# A Helical Minibinder Against an Archaeal PUA Domain Protein

Our target is a PUA domain-containing protein from Archaea, and the sequence we use may be just one domain of it. Its binding site combines a helical face with a short stretch of strand and neighbouring loops.

Here is the target: MSNSPDHLRKIRSIADYQLRRGAGEALFPKGVTVDLSPTTKRIRFISLNGELLATLKPTNSLFALTLAGASRLLKEFKPVTLRVIINKDVEEVIRHGNNVFSKHVISADNEIRPLDEVLVVNSGDTLLAVGRAILTGEEMLAFKRGIAVKIRRGVDGGNHE

And here is our starting binder, 63 residues long: MSKELKKKLRRSLEYFIERVEFVYKNFPGDEEIASQLLKFTLETFIRRLKRILELLEEEEEEQ

The two are predicted to dock like this:
Amino acid sequence: MSNSPDHLRKIRSIADYQLRRGAGEALFPKGVTVDLSPTTKRIRFISLNGELLATLKPTNSLFALTLAGASRLLKEFKPVTLRVIINKDVEEVIRHGNNVFSKHVISADNEIRPLDEVLVVNSGDTLLAVGRAILTGEEMLAFKRGIAVKIRRGVDGGNHE
Amino acid sequence: MSKELKKKLRRSLEYFIERVEFVYKNFPGDEEIASQLLKFTLETFIRRLKRILELLEEEEEEQ
Repeated sequence: MSNSPDHLRKIRSIADYQLRRGAGEALFPKGVTVDLSPTTKRIRFISLNGELLATLKPTNSLFALTLAGASRLLKEFKPVTLRVIINKDVEEVIRHGNNVFSKHVISADNEIRPLDEVLVVNSGDTLLAVGRAILTGEEMLAFKRGIAVKIRRGVDGGNHE
Repeated sequence: MSKELKKKLRRSLEYFIERVEFVYKNFPGDEEIASQLLKFTLETFIRRLKRILELLEEEEEEQ
């Protein structure tokens, strides 16, 4: 068990690097629990009140977000930051974890880059899924074919890692 | 080189400098984390430069 203030500083710094300045405090408030790998002692899981927010990938020191973690970022950052906004016609399938294709995207944060963690939302800014960008935000709007986001988790199920 | 392509290059250079400086400042003594984040920064930068070189070649062929 680790209760170190140094761990909180580290995970917040990684989040600010990976996502946006301010993401660390939004994603990881005081009171998070940091679980270490028992073998390597590396930071592994970050939870709040028993709910997993993010995992730290040992191969690259980048976070993979849960829906709970994504929801915290949704609340902190205003549209369109970190968002990929999809049309209503595909909302149901995205909620079940199907990947987002470029033709589905009606708006996106232009600062999104490949491999970024992104918040997939409807036009009302309701979270539908979390995943990893394949295209830039600009490419998502410009291309008519191809996968824009590989979904990790839809709000109604599905896990595409 | 077009004005738009010069902008893309400037943004890529600024990204690289800013991210390298962030890692050095925020992870002193965390060599493994710093190394992995610097590797990711470098890989991202190389992808951007390759894309810029492709666009530059396309502009040269449009004469």

The binder's two helices and their connecting loop meet a target surface running from R9 to Y17, with P58 to L62 alongside and charged residues such as R42, R113 and E138 around it. Nothing here comes from a binding experiment; every structure and every effect is computed. At each step we make one replacement in the best design so far, which I'll call the parent, and compare the two.

## Helix 2 and the surroundings of target Y17

We begin with R47Y in binder helix 2, where the arginine only grazes target P114. The model's output is essentially unaltered binding. The tyrosine finds a hydrogen bond to target E139, but a bond at the rim, competing with water, probably earns little. We keep the parent.

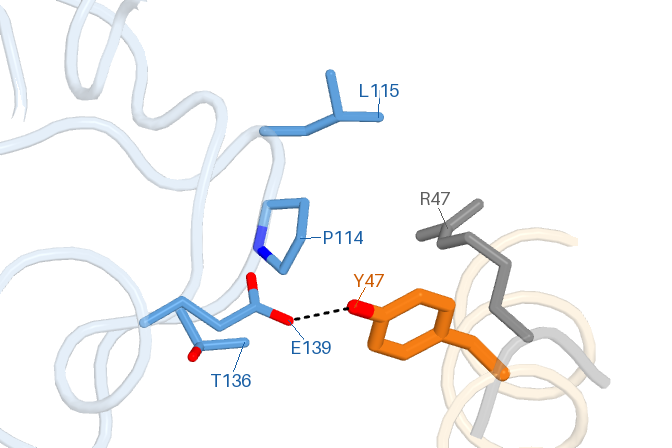
R47Y beside target P114, L115, T136 and E139, with the old side chain gray, the new one orange and the target's residues blue. Each close-up shows one of several predicted models, with close polar atoms joined by dashes; the text goes by what most predictions agree on, which may be fewer bonds.

Next is L37Y. This helix 2 leucine packs against target Y17 and S61, and its backbone hydrogen-bonds to Y17. On this prediction, the replacement would make binding much weaker. The model cannot place the variant with confidence, so we have no new contacts to read. I suspect a space that suits leucine cannot take a rigid ring with a hydroxyl.

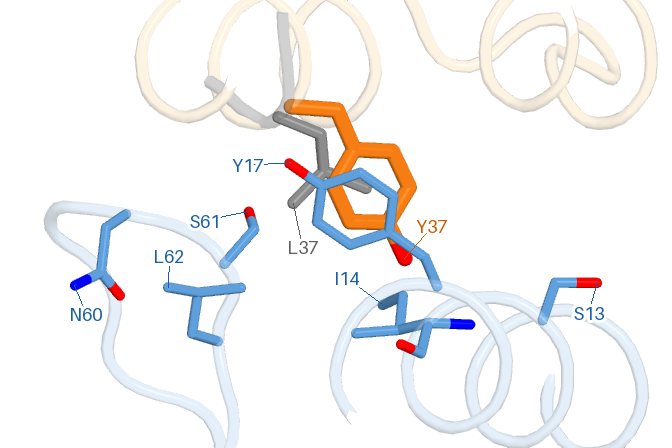
L37Y laid onto the parent's pose, among target S13, I14, Y17, N60, S61 and L62.

Now try L37F, which swaps the same leucine, lying against target Y17 and S61, for a ring without the hydroxyl. Following this replacement, the binder is predicted to bind far more weakly, again with no reliable pose. So the hydroxyl alone cannot explain the tyrosine result, and shape looks more likely. The leucine stays.

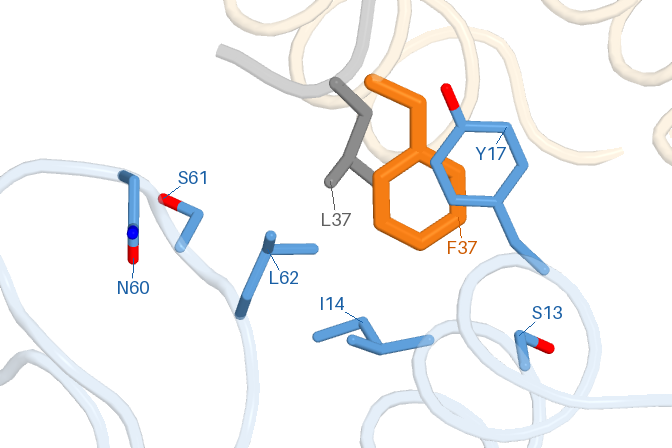
L37F with target S13, I14, Y17, N60, S61 and L62.

F27D takes us to the binder's loop, where the phenylalanine rests on target S13 and I14. What it does to predicted binding is weaken it severely, and no dependable complex emerges. Aspartate is small, charged and costly to remove from water, so it is probably a poor cover for the nonpolar I14.

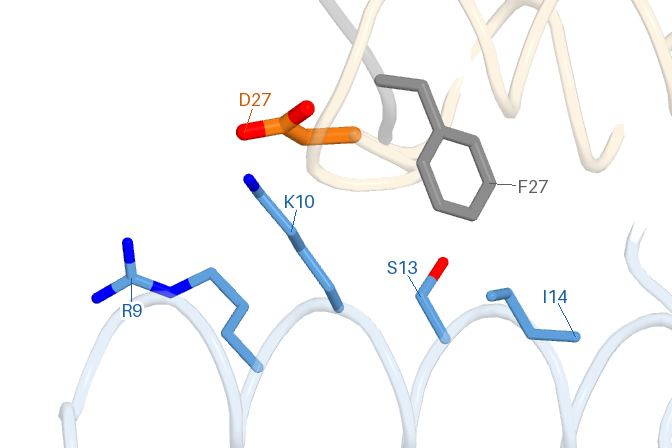
F27D with target R9, K10, S13 and I14.

In binder helix 1, R19 lies against target Y17 and hydrogen-bonds to its backbone. We make R19E. The binder bearing it falls far below the parent in the prediction, and its placement is uncertain. Glutamate cannot donate a hydrogen bond to a backbone carbonyl, and it may also bring negative charge too near target D16.

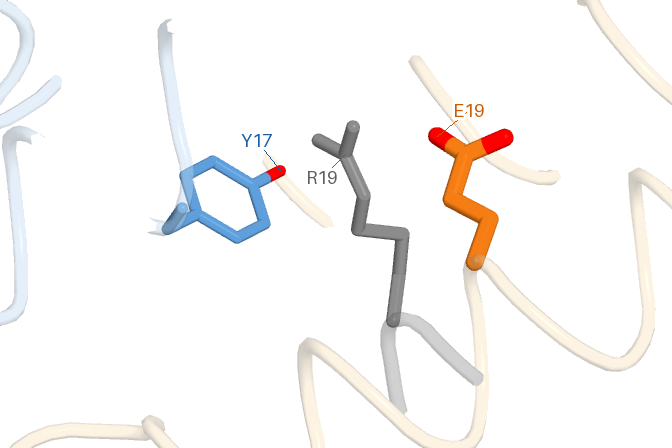
R19E laid onto the parent's pose, next to target Y17.

Back in helix 2, T41L replaces a threonine that hydrogen-bonds to target Y17. The model's output is badly impaired binding, with no trustworthy pose. Leucine lacks the hydroxyl and adds bulk, and either could be responsible. Our parent is still the starting design.

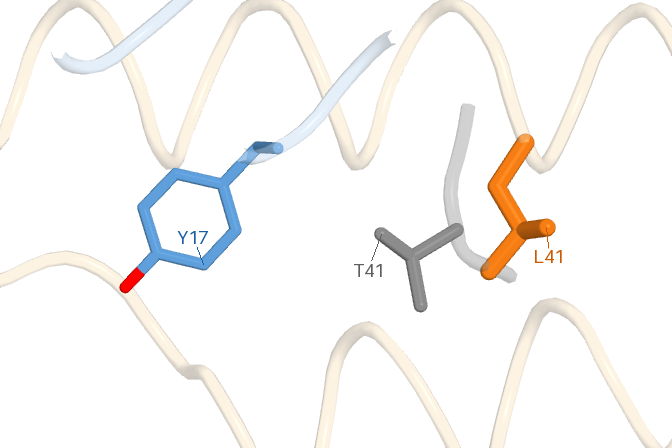
T41L next to target Y17.

## Polar contacts in and around the binder's loop

Binder D30 forms salt bridges with target R9 and K10 and also leans on K10. The replacement is D30T. On this prediction, it would make binding much weaker, and the model settles on no convincing arrangement. Threonine is similar in size but neutral, which suggests that this basic patch needs an opposite charge.

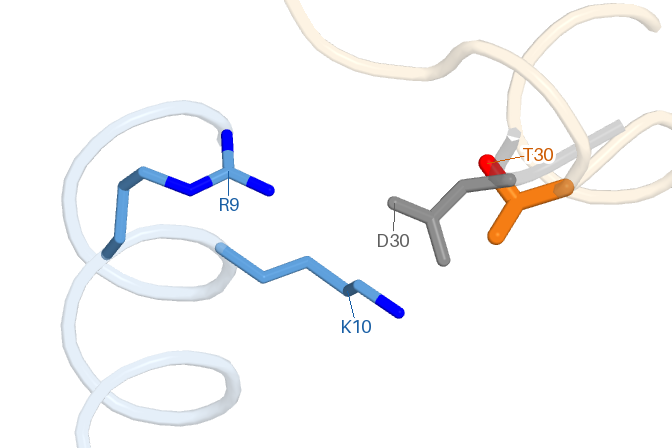
D30T with target R9 and K10.

Binder Q36, early in helix 2, hydrogen-bonds to the backbone of target P58 and T59, packs against N60 and S61, and hydrogen-bonds to S61 as well. Following Q36F, predicted binding is far weaker. There is no reliable pose to inspect, but a phenyl ring can make none of those hydrogen bonds and would likely leave the target's polar groups without partners.

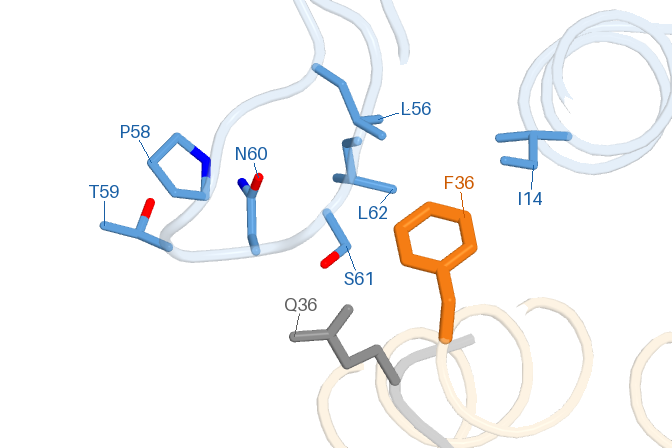
Q36F among target I14, L56, P58, T59, N60, S61 and L62.

What about Q36K, a flexible, polar substitute for the glutamine that bonds to target P58, T59 and S61? What it does to computed binding is weaken it, though less drastically than the ring. Lysine keeps the P58 bond and the packing on N60 and S61, but loses the other bonds and brings positive charge near target R42. The neutral amide, both donor and acceptor, seems the better match, and we retain it.

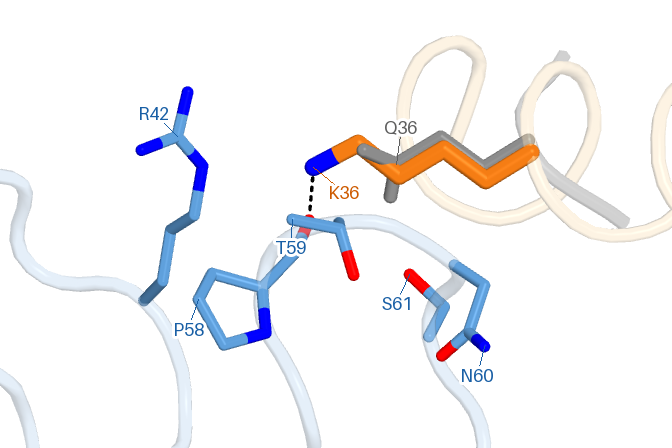
Q36K with target R42, P58, T59, N60 and S61.

N26Q lengthens a side chain at the end of binder helix 1, where the asparagine's backbone hydrogen-bonds to target R9. The binder bearing it underperforms the parent in the model. Yet the backbone bond survives, and the glutamine adds a hydrogen bond to target S13. The contacts don't explain this loss, so we should be wary of judging a design by its added bonds.

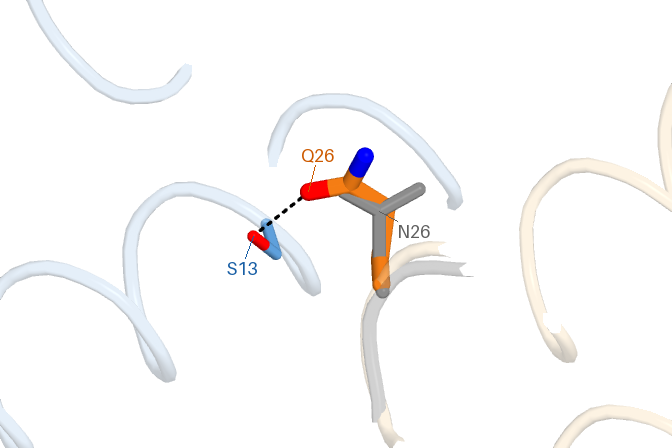
N26Q next to target S13.

## Along the length of helix 2

Binder R48 lies against target R113, putting like charges close together. We make R48W. The model's output is binding much like the parent's. Tryptophan still packs on R113 and the repulsion is gone, so perhaps that repulsion costs little at an exposed edge. The replacement is not carried forward.

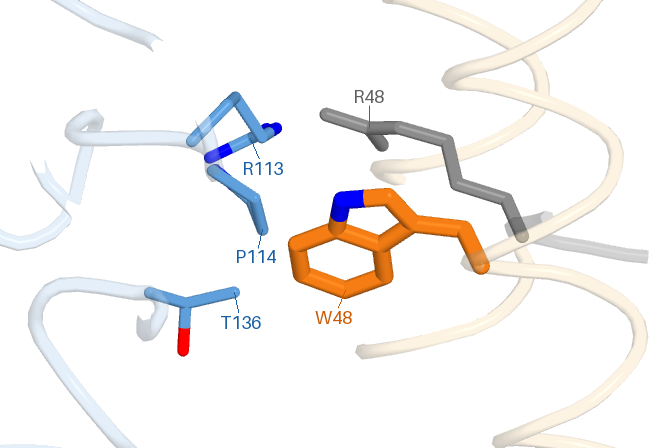
R48W with target R113, P114 and T136.

With L37M we return to the binder leucine that sits on target Y17 and S61, this time offering a flexible chain of similar volume. On this prediction, binding would be much weaker, and the variant has no well-defined placement. Excess bulk can hardly be the whole story at this position; leucine's branched shape probably matters too.

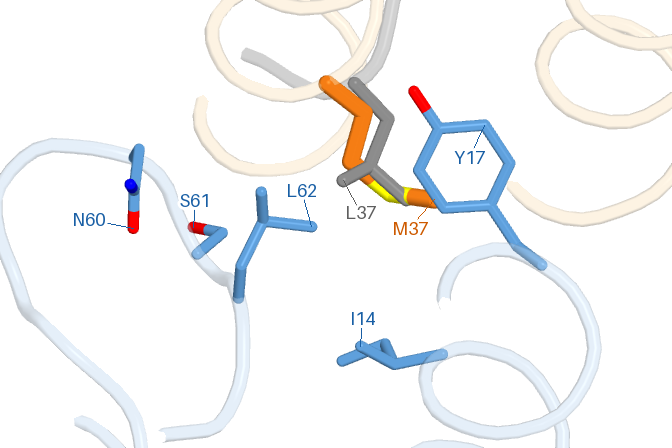
L37M with target I14, Y17, N60, S61 and L62.

Binder E32 both packs against target R42 and forms a salt bridge with it. Following E32L, the binder is predicted to bind about as strongly as before. Leucine keeps the packing and gives up the charge pair. That salt bridge is probably exposed and worth little, or nonpolar contact makes up for it. We stay with the parent.

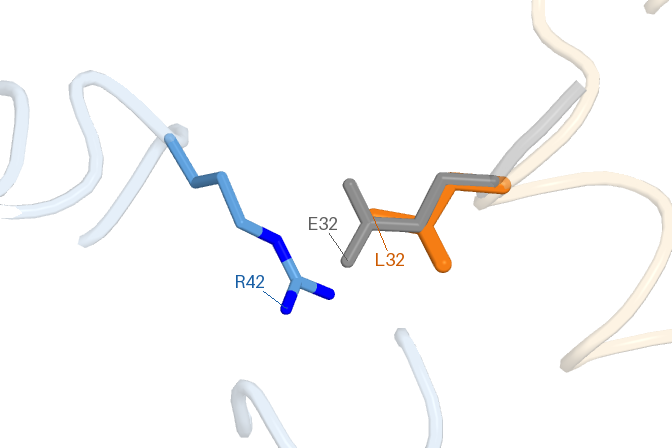
E32L next to target R42.

E60L lies near the far end of binder helix 2, where the glutamate has no lasting contact with the target. What it does to predicted binding is leave it about as it is. The leucine makes no steady contact either, so it presumably has nothing to contribute, and we don't adopt it.

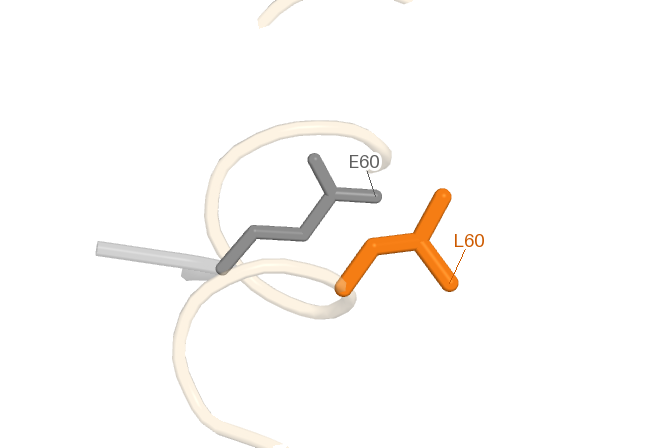
E60L, with no target residue near enough to be drawn.

L37V puts a smaller branched side chain in place of the binder leucine against target Y17 and S61. The binder bearing it does far worse than the parent in the model, with no credible pose. Valine may leave a gap, and it is also less comfortable in a helix. With larger, similar and smaller residues all faring poorly, I infer a close fit to leucine itself.

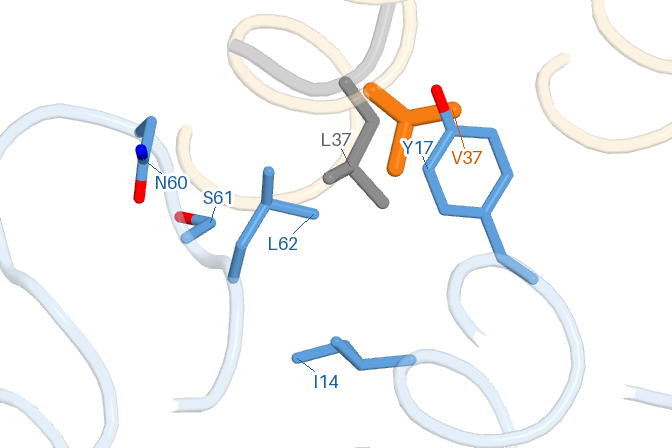
L37V laid onto the parent's pose, with target I14, Y17, N60, S61 and L62.

One helical turn along, binder F40 packs against target Y17, L62 and L115. We make F40A. The model's output is impaired binding. Alanine only brushes Y17 and reaches neither leucine, so the likely cost is the surface that the ring covered.

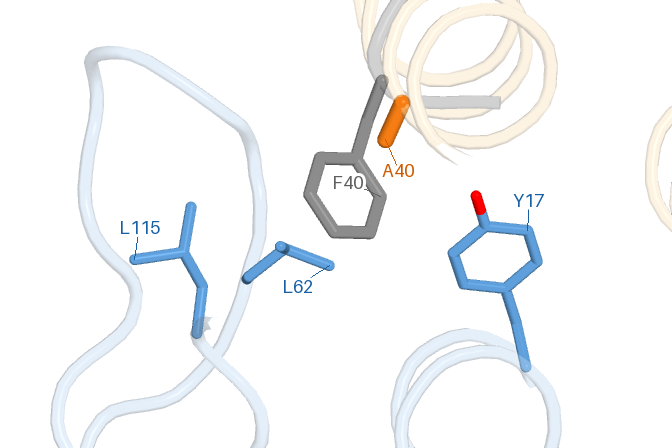
F40A with target Y17, L62 and L115.

F40H exchanges that same phenyl ring, against target Y17, L62 and L115, for a smaller, polar ring. On this prediction, binding would be stronger. Histidine loses L115 but still packs on Y17 and L62, and it hydrogen-bonds to Y17. The backbone of binder T41 also gains a hydrogen bond to Y17. A ring that both packs and offers a polar partner seems to suit this tyrosine. The F40H design becomes the parent.

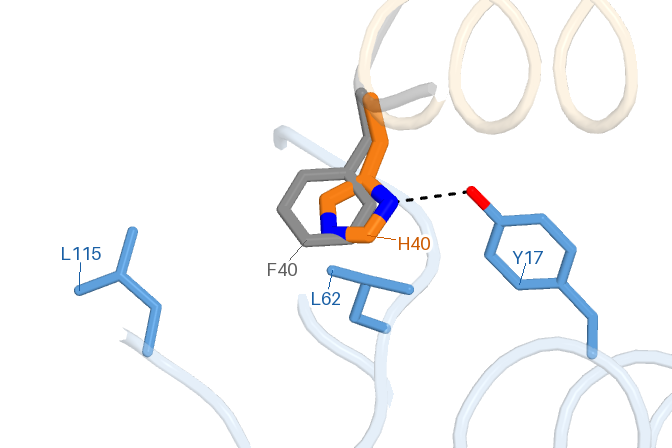
F40H with target Y17, L62 and L115.

## The loop and helix 1

On this new parent we make D30E, lengthening the binder's loop aspartate that pairs with target R9 and K10. Following the replacement, predicted binding is about as strong as before. Glutamate keeps the packing and salt bridge with K10, loses R9, and approaches the like-charged target D6. Set beside the threonine result, this suggests that charge matters more than exact length. We keep the aspartate.

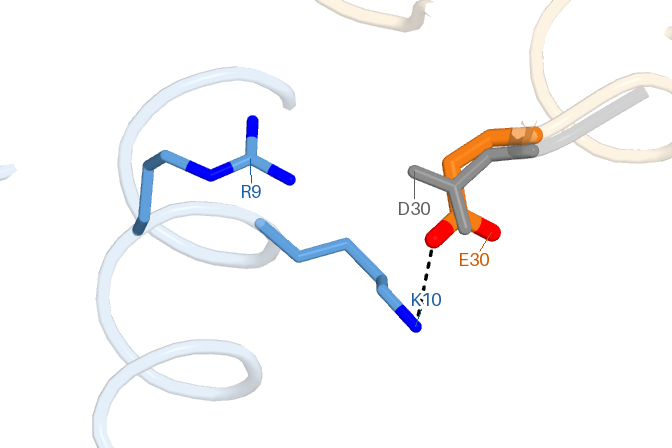
D30E with target R9 and K10.

Now consider R19Q in binder helix 1. In this parent, the arginine packs on target Y17 but shows no hydrogen bond to its backbone. What the replacement does to predicted binding is strengthen it. Glutamine keeps the packing and hydrogen-bonds to both the Y17 backbone and target R21. Unlike glutamate, the amide can donate, and unlike arginine, it can accept a bond from R21, which plausibly explains the gain. We carry R19Q forward.

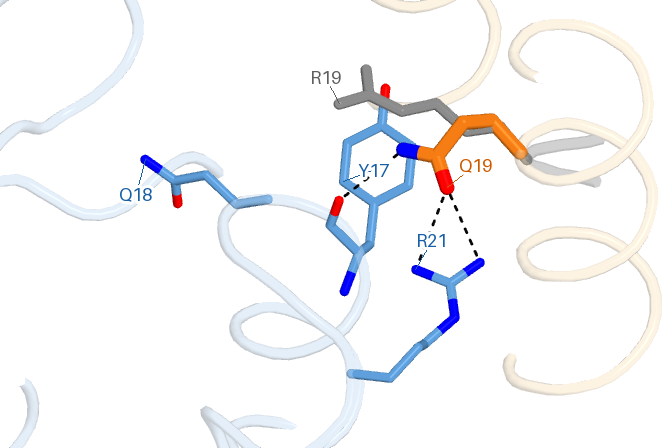
R19Q with target Y17, Q18 and R21.

## The whole interface

The best design overall carries F40H and R19Q. It is predicted to bind far better than the starting design, and its interface is modelled with confidence.

Here is its sequence: MSKELKKKLRRSLEYFIEQVEFVYKNFPGDEEIASQLLKHTLETFIRRLKRILELLEEEEEEQ

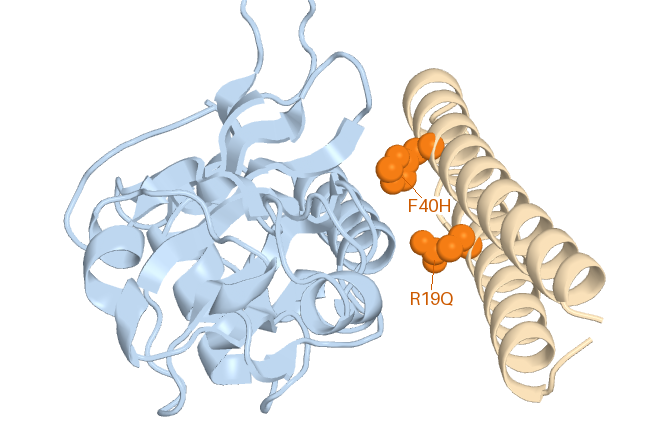
The final complex, with the target pale blue, the binder pale orange and the side chains that differ from the start as orange spheres.

So what does this target want? The predictions favor a binder built around target Y17, which is surrounded by binder Q19, F22, V23, L37, H40 and T41. Binder position 37 calls for leucine, and 41 does far better with threonine than with leucine. At 19 the preference is a neutral amide. At 40 it is a ring, with histidine ahead of phenylalanine, although histidine's own hydrogen bond does not persist in the final model and may not be the reason.

Around that centre, the predictions favor keeping the binder's phenylalanine at 27 over target S13 and I14, an acid at 30 facing target K10, glutamine at 36 against target P58 to S61, and asparagine at 26. Binder positions 32, 47, 48 and 60 tolerate the replacements we tried, without a computed gain.

Finally, the predictions argue against reshaping the binder's leucine at 37, placing an acid at 19 or 27, removing the charge at 30, putting a ring or a positive charge at 36, or trimming 40 to alanine. They favor side chains that fit closely around target Y17 while satisfying the polar groups nearby.